The starting design is a 91-residue helical minibinder set against a DUF1841 family protein from Caldithrix abyssi. All structures and outcomes here are model predictions; none comes from an experiment.

Target: MEYNPLVAPHPEEWLELDEMERNTLVREYHERAGVKLPDQTMHATFHVIVENQLAEGLPDVVEALERLQNEGLDRHEAIHAIGSVLLEHIWKTVHAPDEFTETESYLKALRKLTKKSWLKKMKK

Starting design: QRSAAEVLRNLRRQIRRFLRRVKDDLFYYSKFPIDLIFAFLLDLIIRLLSDEEVYRRLFADLDDDDDDDEEEDEAFERLFDEIFKAVFIPQ

Structure prediction before any mutation:
Amino acid sequence: MEYNPLVAPHPEEWLELDEMERNTLVREYHERAGVKLPDQTMHATFHVIVENQLAEGLPDVVEALERLQNEGLDRHEAIHAIGSVLLEHIWKTVHAPDEFTETESYLKALRKLTKKSWLKKMKK
Amino acid sequence: QRSAAEVLRNLRRQIRRFLRRVKDDLFYYSKFPIDLIFAFLLDLIIRLLSDEEVYRRLFADLDDDDDDDEEEDEAFERLFDEIFKAVFIPQ
Repeated sequence: MEYNPLVAPHPEEWLELDEMERNTLVREYHERAGVKLPDQTMHATFHVIVENQLAEGLPDVVEALERLQNEGLDRHEAIHAIGSVLLEHIWKTVHAPDEFTETESYLKALRKLTKKSWLKKMKK
Repeated sequence: QRSAAEVLRNLRRQIRRFLRRVKDDLFYYSKFPIDLIFAFLLDLIIRLLSDEEVYRRLFADLDDDDDDDEEEDEAFERLFDEIFKAVFIPQ
């Protein structure tokens, strides 16, 4: 199996892999694409998490992906946008741990995520 | 005065407390990565705080008054911006 973020992996094939295999496939893609990222490990990890959630069919993640692509992001950029919401949720939870119910806050942020809000983060 | 070592110690404590509370609930379809996410996140933060240029950006123009919560929030916001760039912005 070869990973390409522009094409959804078959859910059953993806979920049969262990987490190390999934991480390796994502890293191999970025290596072939010649992408230089300061932290490849974290980048690949967020790819894997988002792809796991899509393969499991989590409704808010599936709907966010569809919305972002309908707004004009390709699938790869949409995965980055979703992953950035997760990263921000984790950061806010670490900063103020007593104030958050963890899963619902992430899902609420996904429902608000748009191409516009993603592009604002990229310009920061 | 606050130091990068003090910030890192406090952040490690907050992350360990968070992990104990939410470890089994967050991402139940992908629970395996949660401990790895925090291990990798801490490793990234250590590398960022060890980079002299990043360290200078994090604390630039901040008062060394220990009671100023707005300056602590600013430092955390700048640290998140560095993390975001390291994870999602190609070089």

Binder helix 1 lies along target W91, T93 and V94, while helix 2 reaches target E19, D39 to M42, I49 and I90. Helix 4 lays mostly hydrophobic side chains against the target helix spanning H80 to H95, and the binder's tail follows the target loop at V35 to P38. This design is the first reference.

## Variant 1: I37V

Binder I37 rests against target I49. I37V is predicted to leave the binder about as potent as the reference. The shorter valine only grazes target M42, T45, I49 and I90, suggesting that close packing here contributes little. I37 stays.

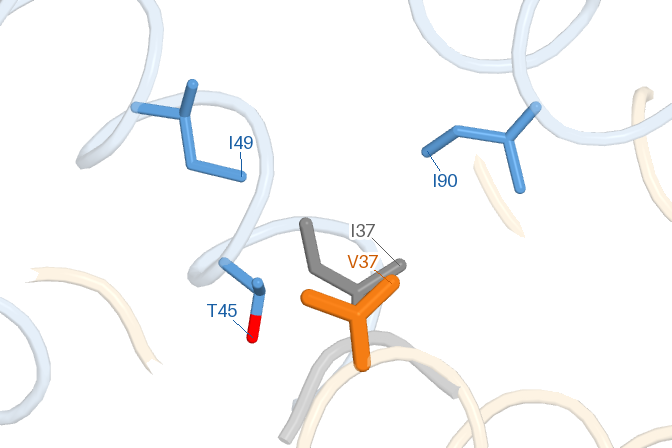
I37V beside target T45, I49 and I90, with the old side chain gray, the new one orange and target residues blue. Dashes in these pictures mark polar contacts in a single prediction; the description keeps to bonds found in a majority of the models.

## Variant 2: L79E/A86V

Binder L79 packs against target W91, and A86 shares a backbone hydrogen bond with target D39. Predicted binding after L79E/A86V is greatly reduced, and the pair is dropped. No reliable pose emerges. A charge beside the tryptophan or a branched side chain crowding the backbone pairing could each be responsible.

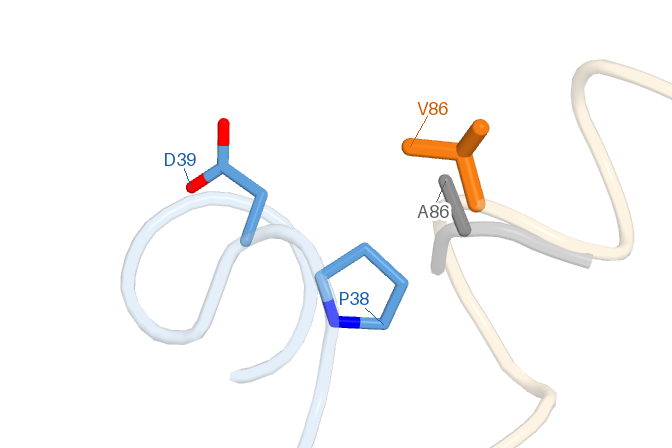
A86V with target P38 and D39.

## Variant 3: F40Q

Binder F40 contacts target T41 and M42. F40Q seems to help binding in the model and becomes the reference. Glutamine keeps both contacts and adds a hydrogen bond to target T45. An amide probably suits this threonine-lined patch better than a ring that cannot pair with hydroxyls.

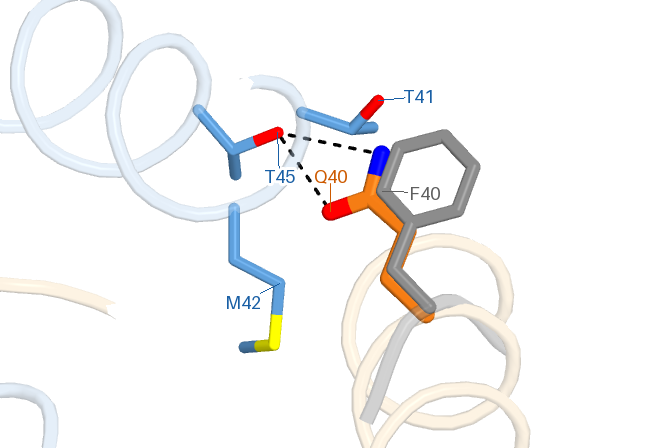
F40Q with target T41, M42 and T45.

## Variant 4: F76M/F88Y

Binder F76 touches target W91 and H95, while F88 sits among target F46, H80, G83, S84 and L87. With F76M/F88Y, the target is expected to be held about as tightly, so the reference stands. Methionine keeps both partners. Tyrosine trades target F46 for H43 and W118 and hydrogen-bonds to the G83 and S84 backbone, perhaps only repaying the cost of burying its hydroxyl.

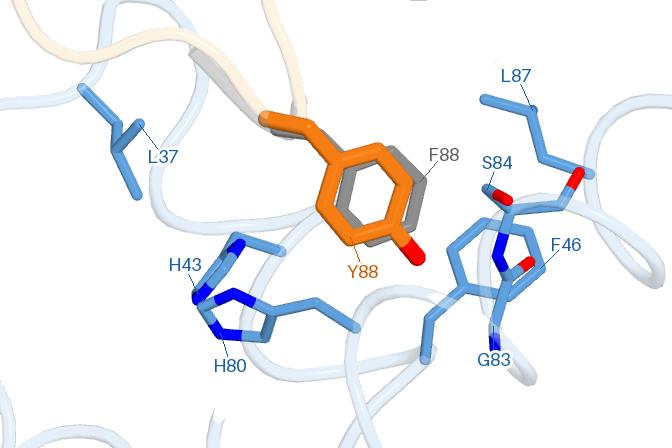
F88Y amid target H43, F46, H80, G83, S84 and L87.

## Variant 5: E74K/F80Q

Binder E74 has no steady partner, and F80 lies on target L87, E88 and W91. E74K/F80Q appears inconsequential for predicted binding and is not kept. K74 also stays clear of the target. Q80 retains only target W91, but adds a hydrogen bond to it that may offset the lost packing.

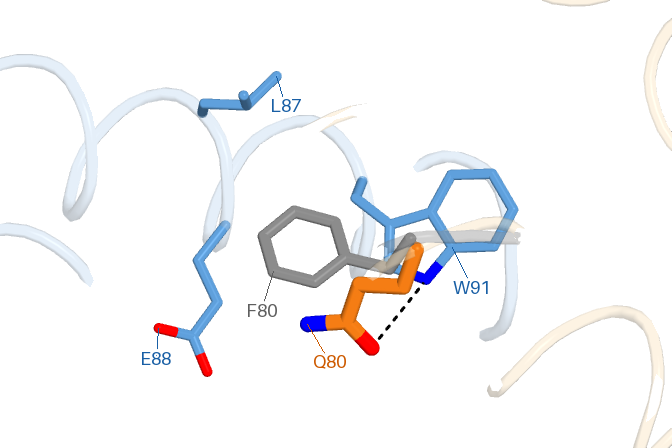
F80Q with target L87, E88 and W91.

## Variant 6: Y29L/K31R

Binder Y29 meets target I90, and K31 meets target E56 and L58. Y29L/K31R is predicted to leave potency roughly unchanged, and the reference stays. Neither new residue holds a steady contact, so the old ones probably add little in this pose.

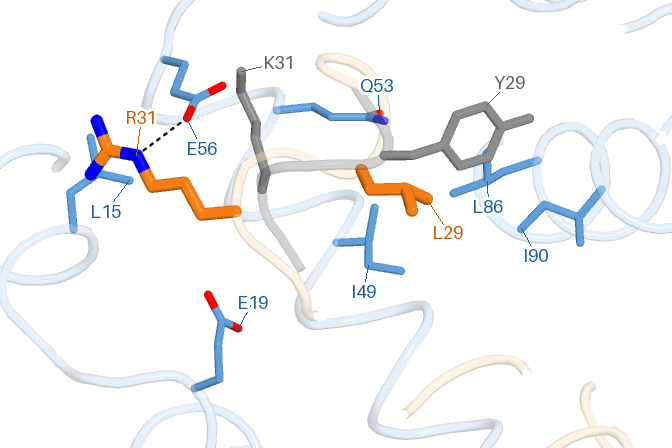
Y29L and K31R near target I49, Q53, E56 and I90.

## Variant 7: L79G/P90I

Binder L79 leans on target W91, and P90 on target L37. Computed binding after L79G/P90I falls sharply, and both are discarded. The model finds no trustworthy pose. Glycine removes packing and can weaken a helix, while losing proline may loosen the tail; their effects cannot be separated.

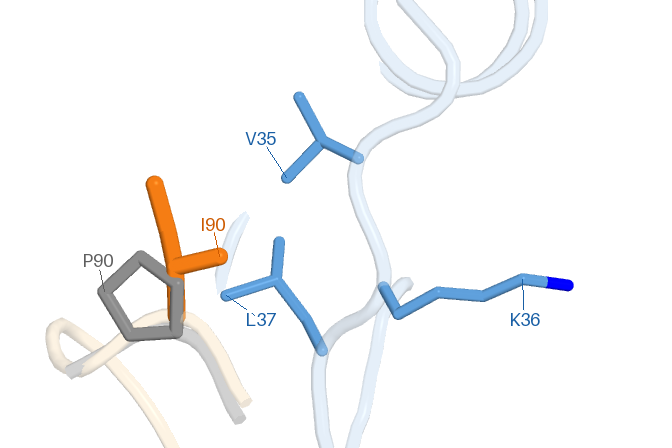
P90I with target V35, K36 and L37.

## Variant 8: D73R/L79Y

Binder D73 hydrogen-bonds to target H95, and L79 contacts target W91. D73R/L79Y seems to hurt predicted binding badly and is set aside. Again the pose is unresolved. Charged, tiny and bulky replacements for L79 have all accompanied large losses, implying a need for leucine's size and hydrophobicity, though each came with a second substitution.

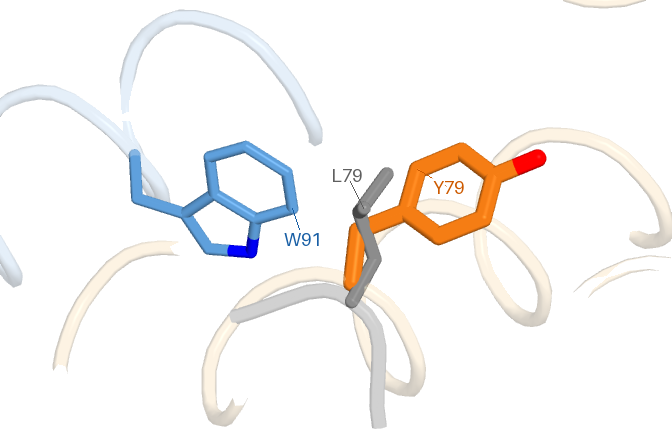
L79Y with target W91.

## Variant 9: F76M

Binder F76 packs against target W91 and H95. With F76M alone, the modelled hold on the target is about the same, and F76 remains. Methionine covers both residues, so an aromatic ring seems unnecessary here.

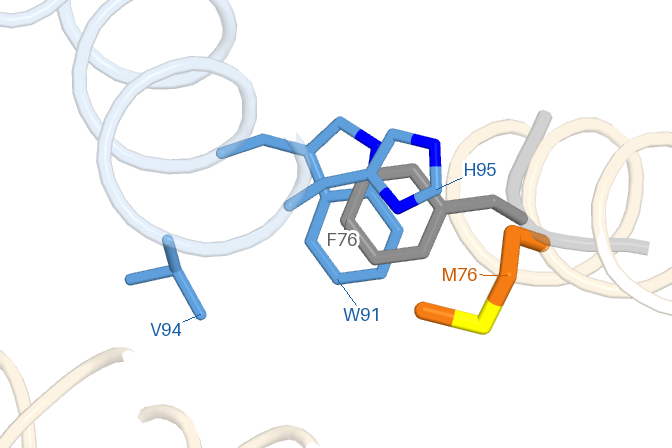
F76M with target W91, V94 and H95.

## Variant 10: Q14K/F27P

Binder Q14 touches target V94 and H95, and F27 touches target L58. Q14K/F27P appears neutral for predicted binding and is not adopted. Lysine still lies on target V94 and hydrogen-bonds to H95, while proline has no steady partner. The contact with target L58 looks dispensable.

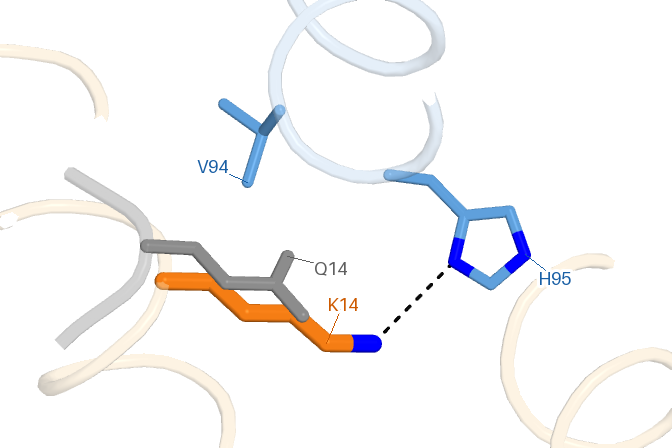
Q14K with target V94 and H95.

## Variant 11: Y28I/F76S

Binder Y28 rests on target Q53, T103 and Y106, and F76 on target W91 and H95. Y28I/F76S is expected to match the reference in potency and is not carried forward. I28 keeps target T103 and Y106 and makes a backbone hydrogen bond with Q53. S76 gives up packing for a hydrogen bond to target H95, so polar contacts may compensate for the lost rings.

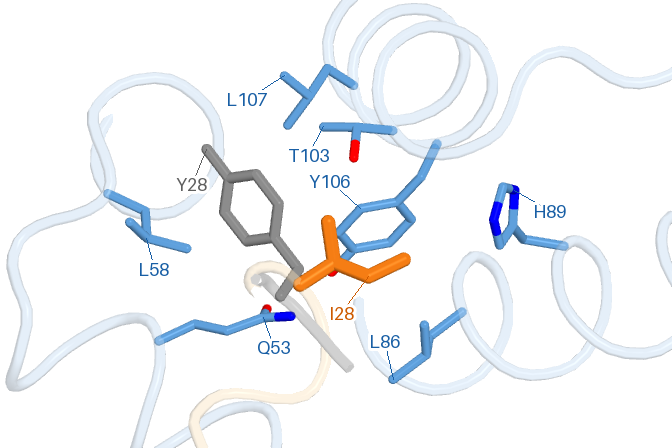
Y28I near target Q53, T103 and Y106.

## Variant 12: F18V/Y29L

Binder F18 contacts target T93 and T101, and Y29 contacts target I90. Predicted binding after F18V/Y29L is improved, making this the reference. V18 sits on target T93 and V94, while L29 moves onto target T103 and Y106 and gains a backbone hydrogen bond with Q53. Smaller side chains may let the loop settle differently. Y29L brought no gain alongside K31R, so it cannot take sole credit.

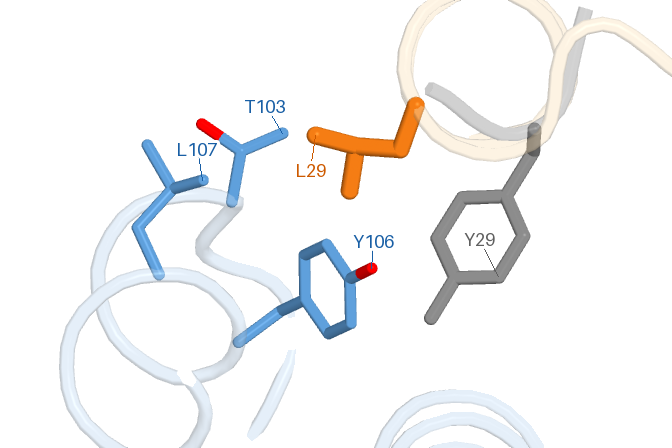
Y29L with target T103, Y106 and L107, the old binder overlaid on the new pose.

## Variant 13: D25N

Binder D25 lies against target T103. D25N seems to hurt binding in the model, so D25 stays. Asparagine loses that contact, and binder L29 lets go of target Q53 and T103. Since the two side chains are similar in size, the aspartate's charge may help shape the loop, although it forms no salt bridge with the target.

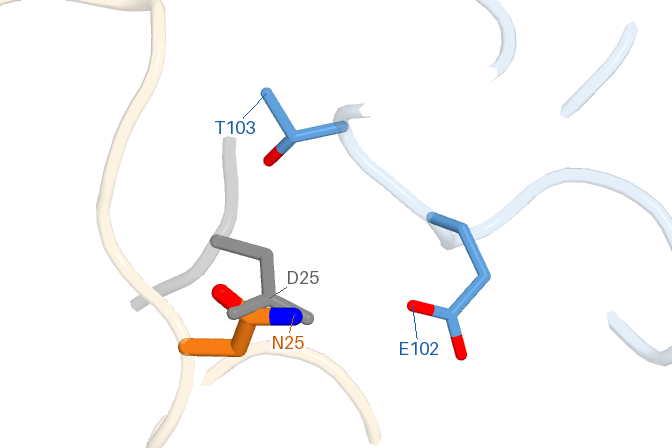
D25N with target E102 and T103.

## Variant 14: P33Q/F76M

Binder P33 touches target E19, while F76 packs on target W91 and H95, with a backbone hydrogen bond to W91. With P33Q/F76M, the target is predicted to be held more tightly, and this becomes the reference.

Q33 hydrogen-bonds to target E19, which proline cannot do, and M76 keeps the packing. Binder R21 switches its salt bridge from target D98 to E102, and F27 gains a backbone hydrogen bond with target Q53. F76M was neutral on an earlier reference, which points toward P33Q without isolating it.

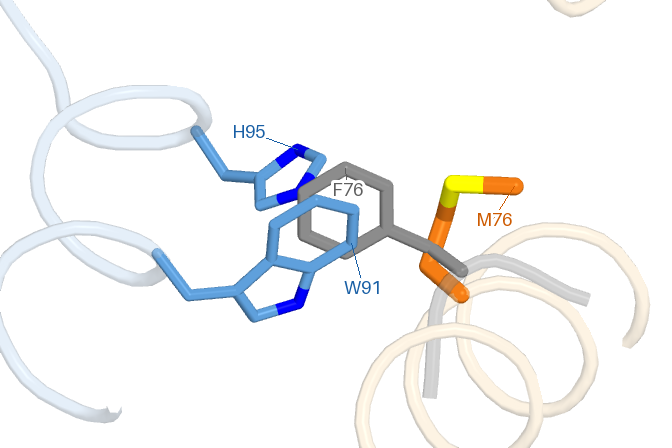
F76M with target W91 and H95.

## Variant 15: F27D/L29V

Binder F27 now nestles among target L86, H89, I90, E102, T103 and Y106, with backbone hydrogen bonds to Q53 and T103. Binder L29 touches target I49. F27D/L29V appears detrimental to predicted binding and is rejected.

V29 still reaches target I49, but D27 has no steady contact. Replacing a well-enclosed ring with a charge is the likelier cause. Proline was tolerated at this position earlier, but F27 then touched only target L58.

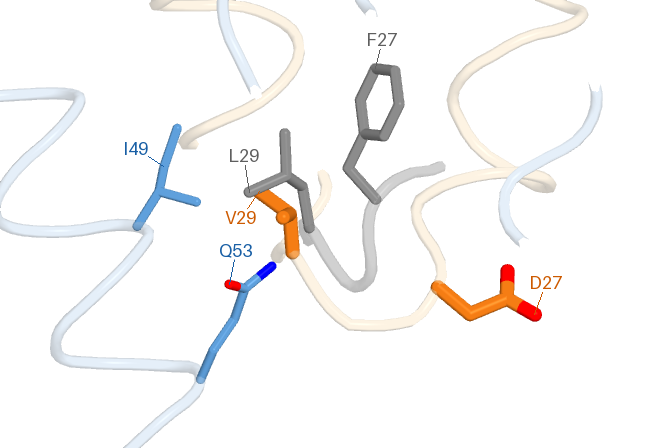
F27D and L29V with target I49 and Q53, the old binder overlaid on the new pose.

## Variant 16: Q14K/I15M

Binder Q14 and I15 both lie on target V94. Q14K/I15M is predicted to leave potency about level, and the reference stands. Both new side chains keep that contact. The R21 salt bridge to target E102 and the Q33 hydrogen bond to target E19 disappear, suggesting that neither is essential.

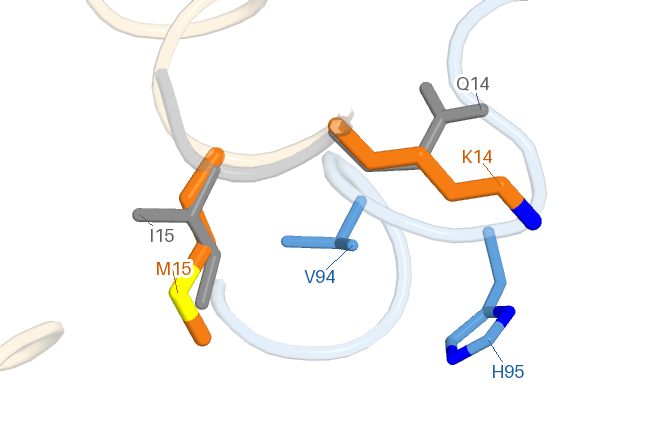
Q14K and I15M with target V94 and H95.

## The final design and what the target favors

The best design is variant 14, carrying F18V/Y29L/P33Q/F40Q/F76M. It has a confidently modelled interface and is predicted to bind far better than the start.

Final design: QRSAAEVLRNLRRQIRRVLRRVKDDLFYLSKFQIDLIFAQLLDLIIRLLSDEEVYRRLFADLDDDDDDDEEEDEAMERLFDEIFKAVFIPQ

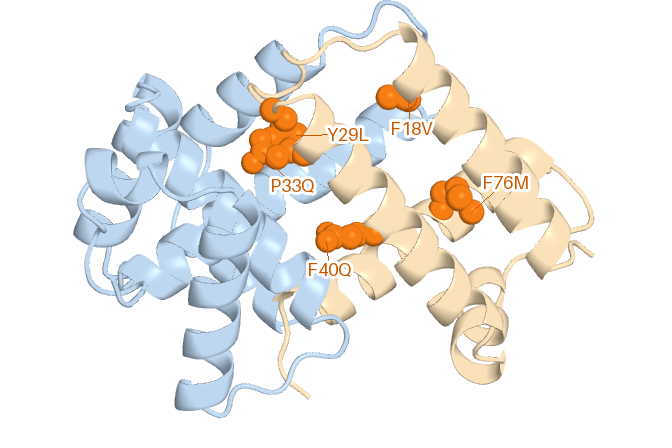
The final complex, with the target pale blue, the binder pale orange and side chains that differ from the start as orange spheres.

The predictions favor a hydrophobic helix 4, with binder L79 and I83 on target W91, F84 against target W118, and phenylalanine or tyrosine at 88 beside target G83 and S84. Binder positions 76 and 80 accept certain polar side chains, and 14, 15 and 37 tolerate modest changes.

Helix 2 is best served by glutamine at 40, pairing with target T45, and probably at 33, facing target E19. The preceding binder loop favors aspartate at 25 and, in its final pose, phenylalanine at 27 against target I90 and Y106. The smaller hydrophobic pair V18 and L29 is favored together.

Above all, the predictions argue against replacing binder L79, with D73, A86 and P90 under suspicion from the same variants. They also discourage neutralizing D25 or putting a charge at 27 once its ring is enclosed.